The target was an IclR family transcriptional regulator from Halobacteria.

Target sequence: MANRAKNPVKTTTTTFTIVEALKELDSCGVTELANHLQLPKSTVHNYLSTLEQEEYVKKEGNTYSVGIRFLELGAYARDCMQIYDIAKTEVDRLADETRELANLMIEEHGHGVYIHQAKGEQAVQVDSYVGTRVDLHATALGKSILAHLPEDRIDTIVDNHGLPQCTERTVSTREELENELELVRKRGYATDDEERLKGLRCVAAPIQTSDGRVLGAVSASGPVNRMQEEYFENELPNRVLETVNVIELNVTYS

Starting nanobody, numbered sequentially like the target: EVQLVESGGGLVQPGGSLTLSCAASGFTISTYLMAWYRQAPGKKRELVAFIRIDGSPNYMDSVKGRFTISRDNAKNSVYLQMNSLRAEDTAVYYCAAYSIRERRLSWGQGTLVTVSS

This is the structural model for those sequences.
């Protein structure tokens, strides 16, 4: 099933459970966190005071929140990716040229992770941000990546995460996914027709090495009323495909 | 059949100039990413410059400021103006077309540029 530690360390697991709960509750005090997690107050207080000592949690009055020190680790991890600097520039260009929202996604642990987002002049406001993790099957970006992963890796990802529905249009069965991915492989790009969020359409394409490995994917997204007919079927796909082609050339020859 | 035919190569002294031409047939370059590559003896083929569909160019650092890539969609042709040539620019130069929908490169046969005194 999922990859599991042979000898998990409970204090480590509990630490991250507490940090994630602080994020979920958007700050809170000891009592609220203890009730939420079904842990003794003294246990929660000891973890929070330790996390504050290590500067990963901050305290203001009687409330605790996730500390900004996590950003250093996240930025380091992102900046170590070879593709980030090259792709970031081309994603910015795509957002400027389309005037829409452009995103860069990679896959890690079977999740799609946004690592760059560029907002063109008329870009819609969305609830995702850099670092947001999403299910791969529910997005054009994720489908672009899945289509070029080994079949047994796709099977593992689906087994581990399922195919939860975001909208009534979301791919929700293994058979539907396989058909969709075959279409993506044939035409070279994926679409999201209100599958993640009602009213939103996306076009995405994979970034691949010359030997066919997928490094990530790039997308352009906008409201259905601007994503119609010839624009959605030809112009935008051509723009997104040219963007990933340029990234691929720069990765190979820079 | 898709064909790319390079011309304009030859022998030139250091500091000189050459213009390479690439004539395309069997397809219309207007929807293609067009590029020049070069391969020196004993080295890997490397990208020199490419030009986007909208005419925006990109160059490798060693040729920036000396080389200019352009496209003429009406003549179905791509050009590489090479100025201030150096001995290290000696190579076979290849025109390439990248189909954005099919994600496939098509290559010309190449034209030899020799820079020597």
């Amino acid at each position: 099933m999922a990859n599991r530690a042979k000898n998990p360390v409970k204090t480590t697991t509990t630490t991250f459970t507490i940090v994630e709960a602080l994020k979920e509750l958007d700050s809170c005090g000891v009592t609220e966190l203890a009730n939420h997690l079904q842990l003794p107050k003294s246990t929660v207080h000891n973890y929070l005071s330790t996390l504050e000592q290590e500067e990963y949690v901050k305290k203001e009055g009687n409330t605790y929140s996730v500390g900004i020190r996590f950003l250093e680790l996240g930025a380091y991890a992102r900046d170590c990716m070879q593709i980030y600097d090259i792709a970031k520039t081309e994603v910015d260009r795509l957002a400027d040229e389309t005037r829409e929202l452009a995103n860069l996604m990679i896959e890690e642990h079977g999740h799609g992770v946004y690592i760059h987002q560029a907002k063109g002049e008329q870009a819609v406001q969305v609830d995702s941000y850099v670092g947001t993790r999403v299910d791969l099957h529910a997005t054009a970006l994720g489908k672009s990546i899945l289509a070029h992963l080994p079949e047994d890796r796709i099977d593992t990802i689906v087994d581990n995460h399922g195919l939860p529905q975001c909208t009534e249009r979301t791919v929700s069965t293994r058979e539907e996914l396989e058909n969709e991915l075959e279409l993506v492989r044939k035409r070279g790009y994926a679409t999201d027709d209100e599958e993640r969020l009602k009213g939103l359409r996306c076009v995405a394409a994979p970034i691949q090495t010359s030997d066919g490995r997928v490094l990530g994917a790039v997308s352009a997204s906008g409201p259905v009323n601007r994503m119609q007919e010839e624009y959605f079927e030809n112009e935008l796909p051509n723009r997104v495909l040219e963007t990933v082609n340029v990234i691929e050339l720069n990765v190979t020859y820079s | 059949e898709v064909q790319l035919v390079e011309s304009g190569g030859g022998l030139v002294q250091p500091g000189g100039s050459l213009t390479l031409s690439c004539a395309a047939s069997g397809f219309t370059i207007s929807t293609y990413l067009m590029a020049w590559y070069r391969q020196a003896p004993g080295k890997k083929r490397e990208l020199v410059a490419f030009i986007r569909i909208d005419g925006s160019p990109n160059y490798m650092d060693s040729v920036k400021g000396r080389f200019t890539i352009s496209r003429d969609n009406a003549k179905n042709s791509v050009y590489l103006q090479m100025n201030s040539l150096r001995a290290e620019d000696t190579a076979v130069y290849y025109c390439a077309a990248y189909s954005i929908r099919e994600r496939r490169l098509s290559w010309g046969q190449g034209t030899l540029v020799t820079v020597s005194s």

The structures and binding effects described here were all computed, so they are plausible guesses rather than measurements.

The first mutant changed isoleucine 100 to methionine in the binder's CDR3, where the isoleucine lay against the target's helical Leu241 and Glu242. Following this edit, the complex showed improved predicted binding, and the mutant became the baseline. Met100 touched target Leu241 and Asn245, while binder Tyr37 and Phe50 gained contact with target Leu249. A longer, unbranched chain probably fitted the helix better.

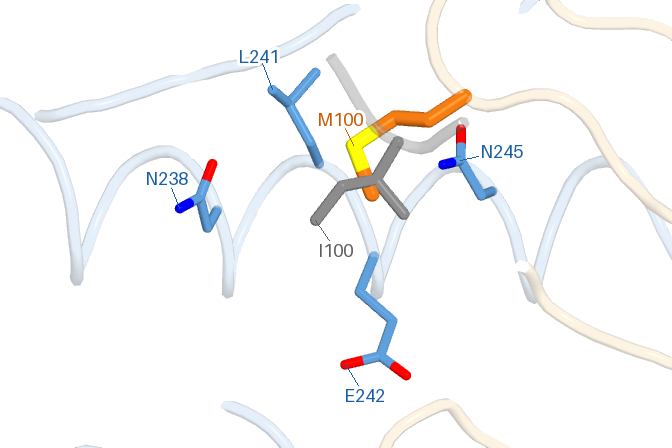
Isoleucine 100 to methionine, with the old side chain gray, the new one orange, and target Asn238, Leu241, Glu242 and Asn245 blue. In every panel, a dashed line is a polar contact in that particular model; the text counts only contacts that most of the models share.

Next came arginine 52 to glutamate in CDR2. The arginine formed a salt bridge with target Glu90 and touched Val246 and the like-charged Arg93. Against the target, this variant was predicted to perform far worse than the baseline. It could not be placed reliably, but swapping the salt bridge for repulsion from Glu90 was a likely cause.

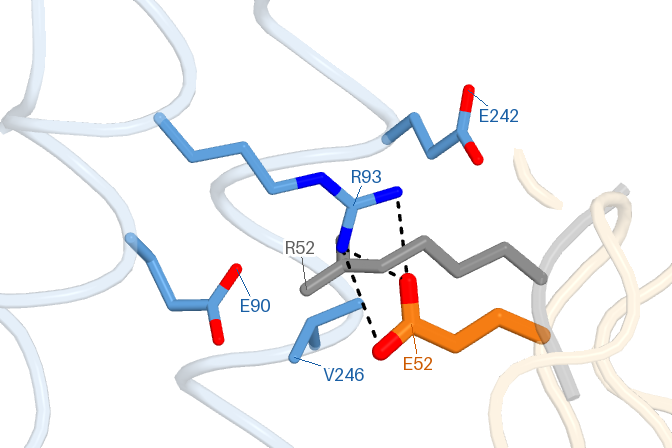
Arginine 52 to glutamate, with target Glu90, Arg93, Glu242 and Val246.

In CDR1, leucine 33 to valine shortened a side chain resting on target Asn245 and Val246. The edit was a predicted loss for binding. Val33 touched target Glu242, Val246 and Leu249 but not Asn245, suggesting that leucine's reach mattered.

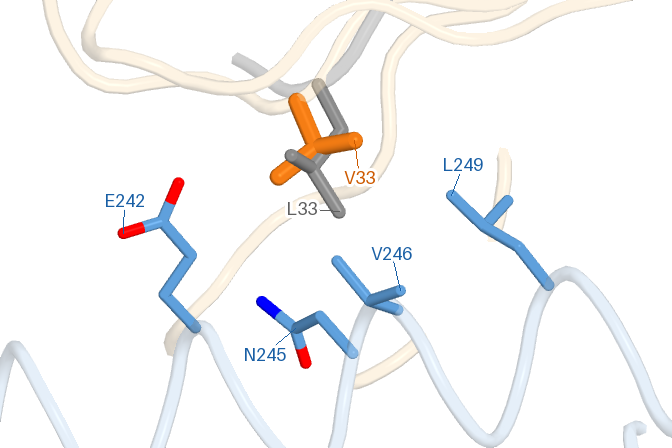
Leucine 33 to valine, with target Glu242, Asn245, Val246 and Leu249.

Serine 56 to asparagine in CDR2 came together with methionine 100 to isoleucine. The serine grazed target Arg93, and the methionine met Leu241 and Asn245. Following these edits, modelled binding was impaired. Asn56 leaned on target Arg93, while Ile100 touched Asn238, Leu241 and Glu242 but missed Asn245. Undoing the earlier gain could explain the result, and the asparagine's own effect remained unknown.

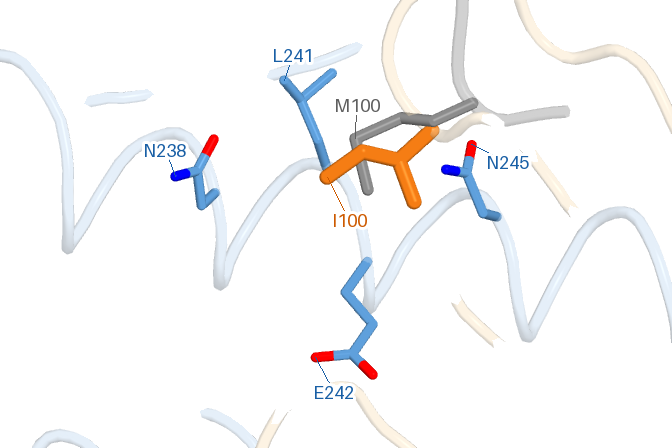
Methionine 100 to isoleucine, with target Asn238, Leu241, Glu242 and Asn245.

Arginine 52 to tryptophan put an aromatic ring in place of the binder's partner for target Glu90. This variant performed worse than the baseline in the prediction. Trp52 lay against target Glu242 and Val246, the binder shifted, and its Leu33 left target Asn245 and Val246. Added bulk apparently could not replace the salt bridge.

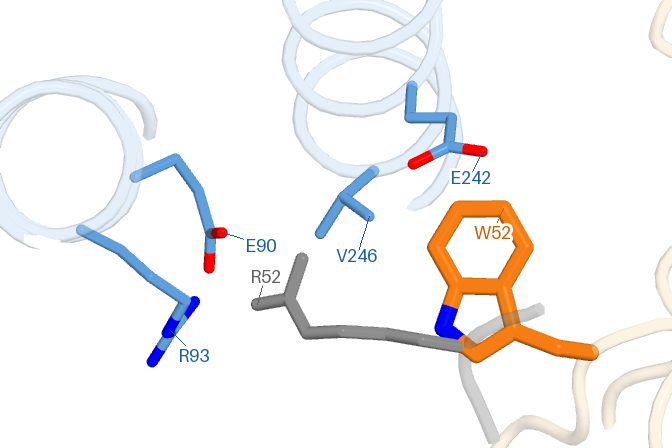
Arginine 52 to tryptophan, with target Glu90, Arg93, Glu242 and Val246.

Another mutant combined leucine 33 to histidine with serine 56 to tryptophan. The leucine sat on target Asn245 and Val246, and the serine just reached Arg93. The pair was a large predicted loss for binding, and no trustworthy arrangement of the complex emerged. A polar ring at a largely hydrophobic contact, crowding by tryptophan, or both could have been responsible.

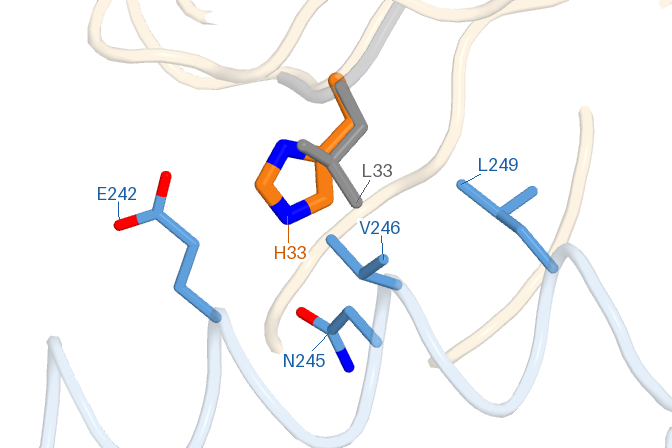
Leucine 33 to histidine, with target Glu242, Asn245, Val246 and Leu249.

In CDR3, tyrosine 98 to arginine replaced a ring that lay across target Asn245, Glu248 and Leu249 and hydrogen-bonded to Glu248. Following the edit, predicted binding improved, and Arg98 joined Met100 in the baseline. The arginine formed a salt bridge with Glu248 and a hydrogen bond to Asn245 while still touching Leu249. The binder's Met100 backbone also bonded to Asn245. Arginine probably suited this spot because it paired with the acid while its long stem preserved the packing.

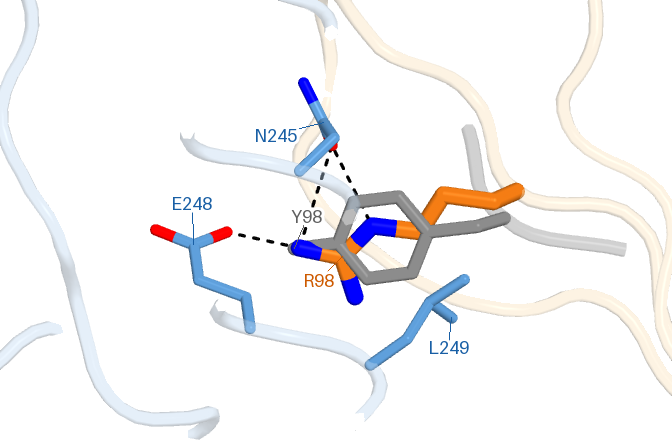
Tyrosine 98 to arginine, with target Asn245, Glu248 and Leu249.

Asparagine 58 to glycine in CDR2 was paired with serine 99 to aspartate in CDR3. The asparagine had no consistent partner, and the serine only brushed target Asn245. This variant was predicted to outperform the baseline, and both edits were carried forward. Neither new residue gained a contact. Elsewhere, binder Ala35 met target Leu249 and binder Leu47 met Asn250, while binder Leu33 and Ile53 let go of target Glu242. These contacts did not clearly explain the gain or show which edit supplied it.

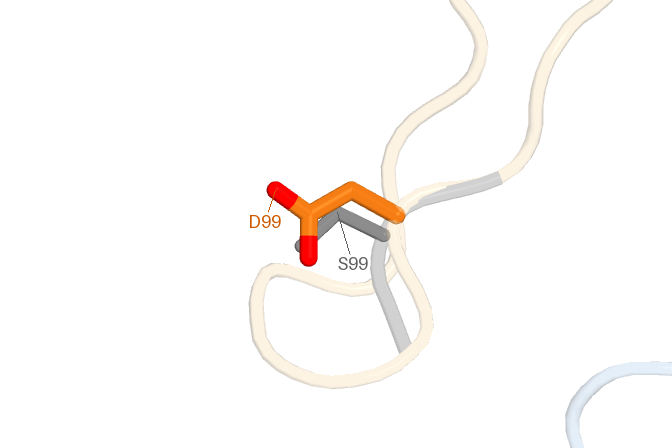
Serine 99 to aspartate, with no target residue near enough to draw.

Arginine 104 to lysine altered a CDR3 residue that had no lasting contact with the target. The edit was computed to be binding-neutral and was not kept. The lysine also stayed clear, so exchanging one positive side chain for another presumably mattered little here.

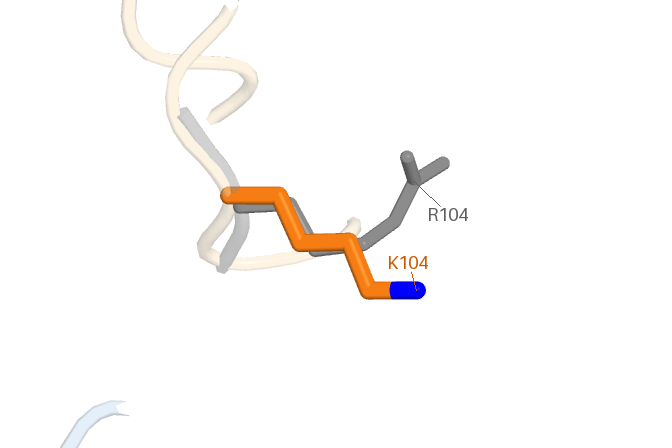
Arginine 104 to lysine, with no target residue near enough to draw.

Arginine 98 to tyrosine restored the original residue where the arginine engaged target Asn245, Glu248 and Leu249. Following this reversal, the complex showed impaired predicted binding. Tyr98 offered Glu248 a hydrogen bond instead of a salt bridge, and the bonds from binder positions 98 and 100 to Asn245 disappeared. This supported the earlier reading of arginine's advantage.

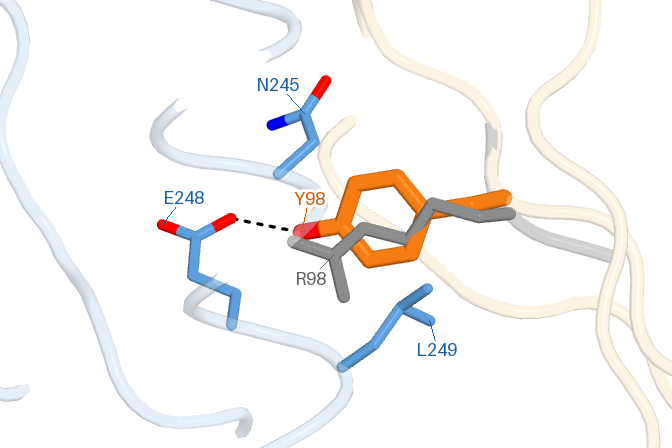
Arginine 98 to tyrosine, with target Asn245, Glu248 and Leu249.

Leucine 105 to tyrosine enlarged a CDR3 residue touching Tyr253, in a loop of the target. The variant was predicted to perform on par with the baseline, which stayed unchanged. Tyr105 kept that contact, reached target Leu249 and hydrogen-bonded to the backbone of Thr252. Binder Arg101 and Arg103 gained hydrogen bonds too, though binder Ala35 lost Leu249. Why the added contacts brought no benefit was unclear.

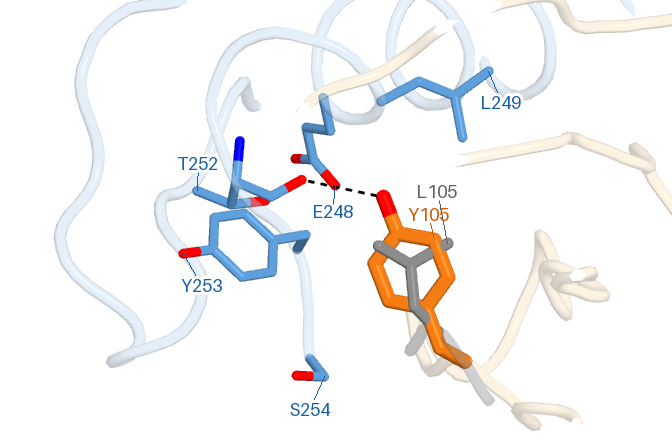
Leucine 105 to tyrosine, with target Leu249, Thr252 and Tyr253.

Arginine 98 to histidine was then combined with methionine 100 to proline. Both old residues hydrogen-bonded to target Asn245, and the arginine also paired with Glu248. Together the edits were a large loss for modelled binding. His98 still touched Asn245 and Leu249, and Pro100 met target Leu241, but the salt bridge and both hydrogen bonds were gone. Histidine is short and mostly neutral, and proline constrains the backbone and lacks an amide hydrogen, so either could have contributed.

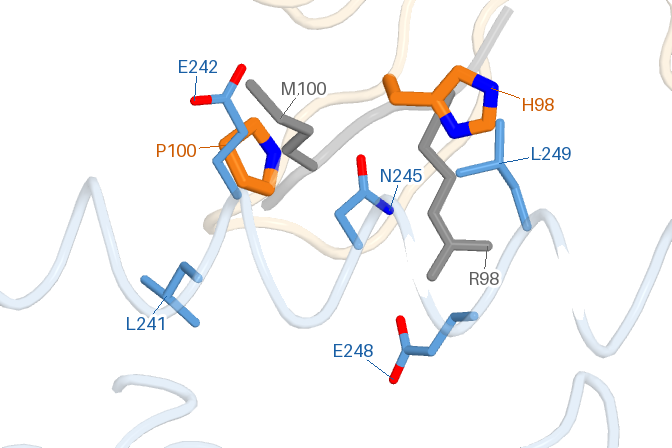
Arginine 98 to histidine and methionine 100 to proline, with target Leu241, Asn245, Glu248 and Leu249.

Arginine 98 to methionine and arginine 103 to lysine changed both CDR3 residues that formed salt bridges with target Glu248. Arg103 also hydrogen-bonded to the backbone of Pro206, in a target strand. Following these edits, predicted binding weakened. Lys103 preserved both interactions and touched target Gln208, whereas Met98 merely rested against Asn245 and Leu249. That pointed toward position 98, although neither edit was tested alone.

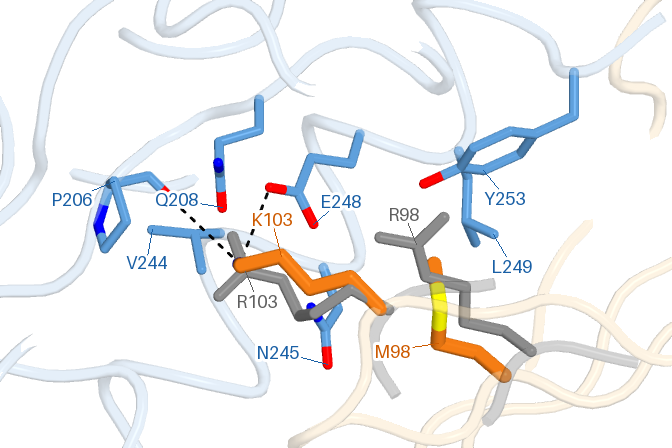
Arginine 98 to methionine and arginine 103 to lysine, with target Pro206, Gln208, Asn245 and Glu248.

The same partners of target Glu248 were edited again, as arginine 98 to tyrosine and arginine 103 to proline. This variant was predicted to fare far worse than the baseline. Tyr98 hydrogen-bonded to Glu248, but Pro103 only skimmed target Gln208 and Glu248, leaving neither salt bridge nor the bond to Pro206. Since the tyrosine alone had cost less, the proline probably deepened the loss.

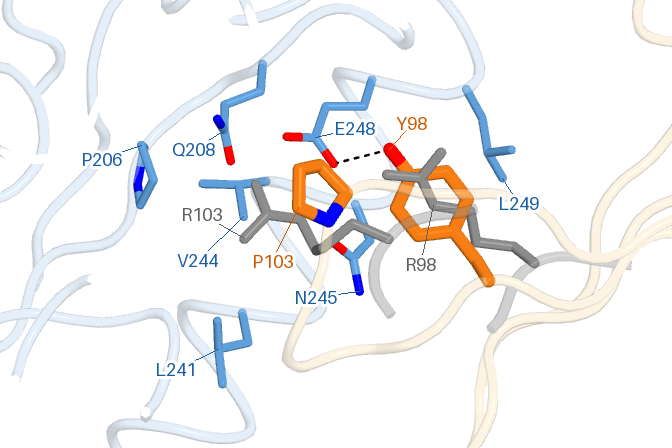
Arginine 98 to tyrosine and arginine 103 to proline, with target Pro206, Gln208, Asn245 and Glu248.

In CDR2, phenylalanine 50 to tryptophan widened the ring covering target Val246 and Leu249. The edit was binding-neutral in the prediction and was not adopted. Trp50 covered the same hydrophobic pair, which either ring seemed to satisfy. New polar links from binder Arg52 and Ile53 to target Glu242 brought no evident advantage.

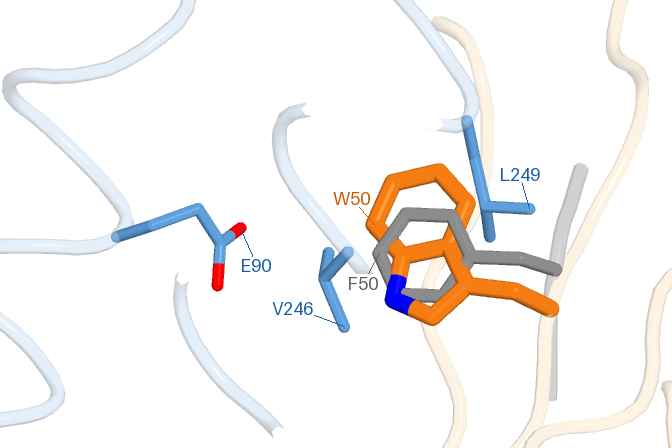
Phenylalanine 50 to tryptophan, with target Glu90, Val246 and Leu249.

Arginine 98 to glutamine put a shorter, neutral chain where the arginine spanned target Asn245, Glu248 and Leu249. Following this edit, the complex showed severely impaired predicted binding. Gln98 held on to Asn245 alone, and binder Trp107 lost target Tyr253. Giving up both Glu248 and Leu249 may explain why glutamine cost more than tyrosine, which had reached both.

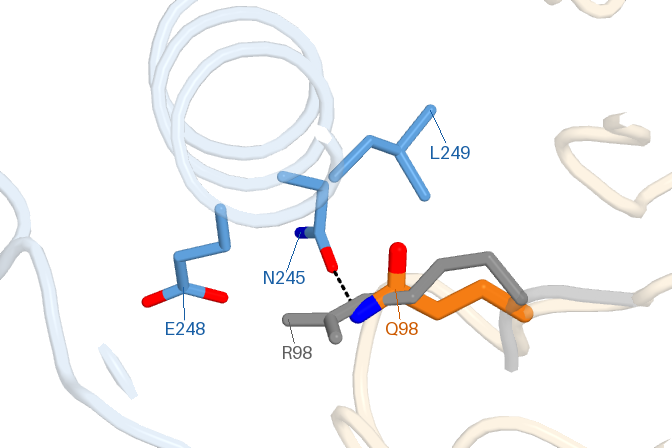
Arginine 98 to glutamine, with target Asn245, Glu248 and Leu249.

Methionine 100 to histidine replaced a residue that touched target Glu242 and Asn245 and made a backbone hydrogen bond to the latter. The variant was predicted to perform worse than the baseline. His100 met target Leu241 and Glu242 but missed Asn245, and binder Arg98 slipped off Leu249. Like isoleucine and proline, histidine seemed less able than flexible methionine to settle against Asn245.

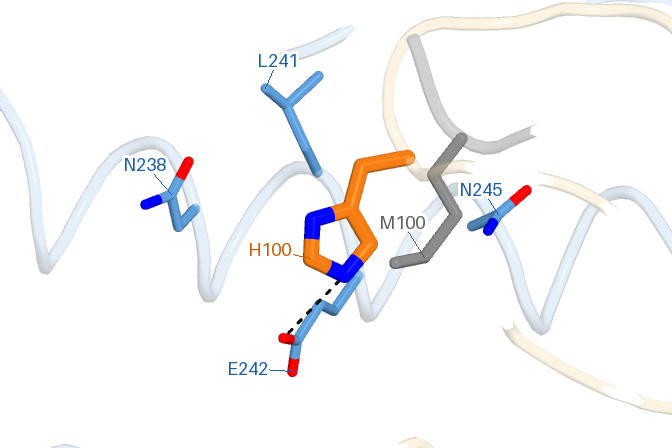
Methionine 100 to histidine, with target Asn238, Leu241, Glu242 and Asn245.

The best design carried asparagine 58 to glycine, tyrosine 98 to arginine, serine 99 to aspartate and isoleucine 100 to methionine. It was predicted to bind far better than the starting nanobody, with a confidently modelled interface.

Best sequence: EVQLVESGGGLVQPGGSLTLSCAASGFTISTYLMAWYRQAPGKKRELVAFIRIDGSPGYMDSVKGRFTISRDNAKNSVYLQMNSLRAEDTAVYYCAARDMRERRLSWGQGTLVTVSS

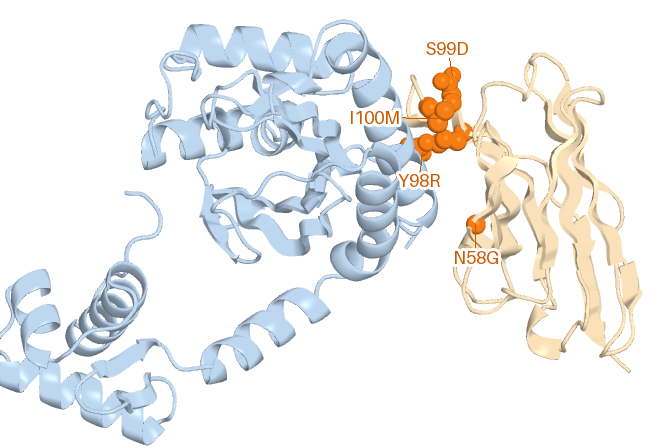
The whole final complex, with the target pale blue, the binder pale orange and the changed side chains as orange spheres.

Overall, the predictions favored a binder that gripped the target helix from Glu242 to Asn250 with hydrophobic packing and well-placed positive charges. In CDR3 they favored arginine at 98, spanning target Asn245, Glu248 and Leu249, and methionine at 100, against Asn245. Binder position 103 appeared to need a positive side chain for target Glu248 and Pro206, and position 52 an arginine for Glu90. The binder's Leu33, Ala35, Tyr37, Leu47 and an aromatic ring at 50 covered the patch around target Val246 and Leu249, while its Leu105 and Trp107 met target Tyr253. Binder Gly58 and Asp99 were favored as a pair, for no obvious reason.

The predictions argued against removing or reversing the charge at binder position 52, neutralizing 98, shortening 33, or putting a branched or ring side chain at 100. Proline at 100 or 103 also looked risky, though it was seen only in double mutants. Larger aromatic residues at 50 and 105 were tolerated, but brought no predicted gain in binding.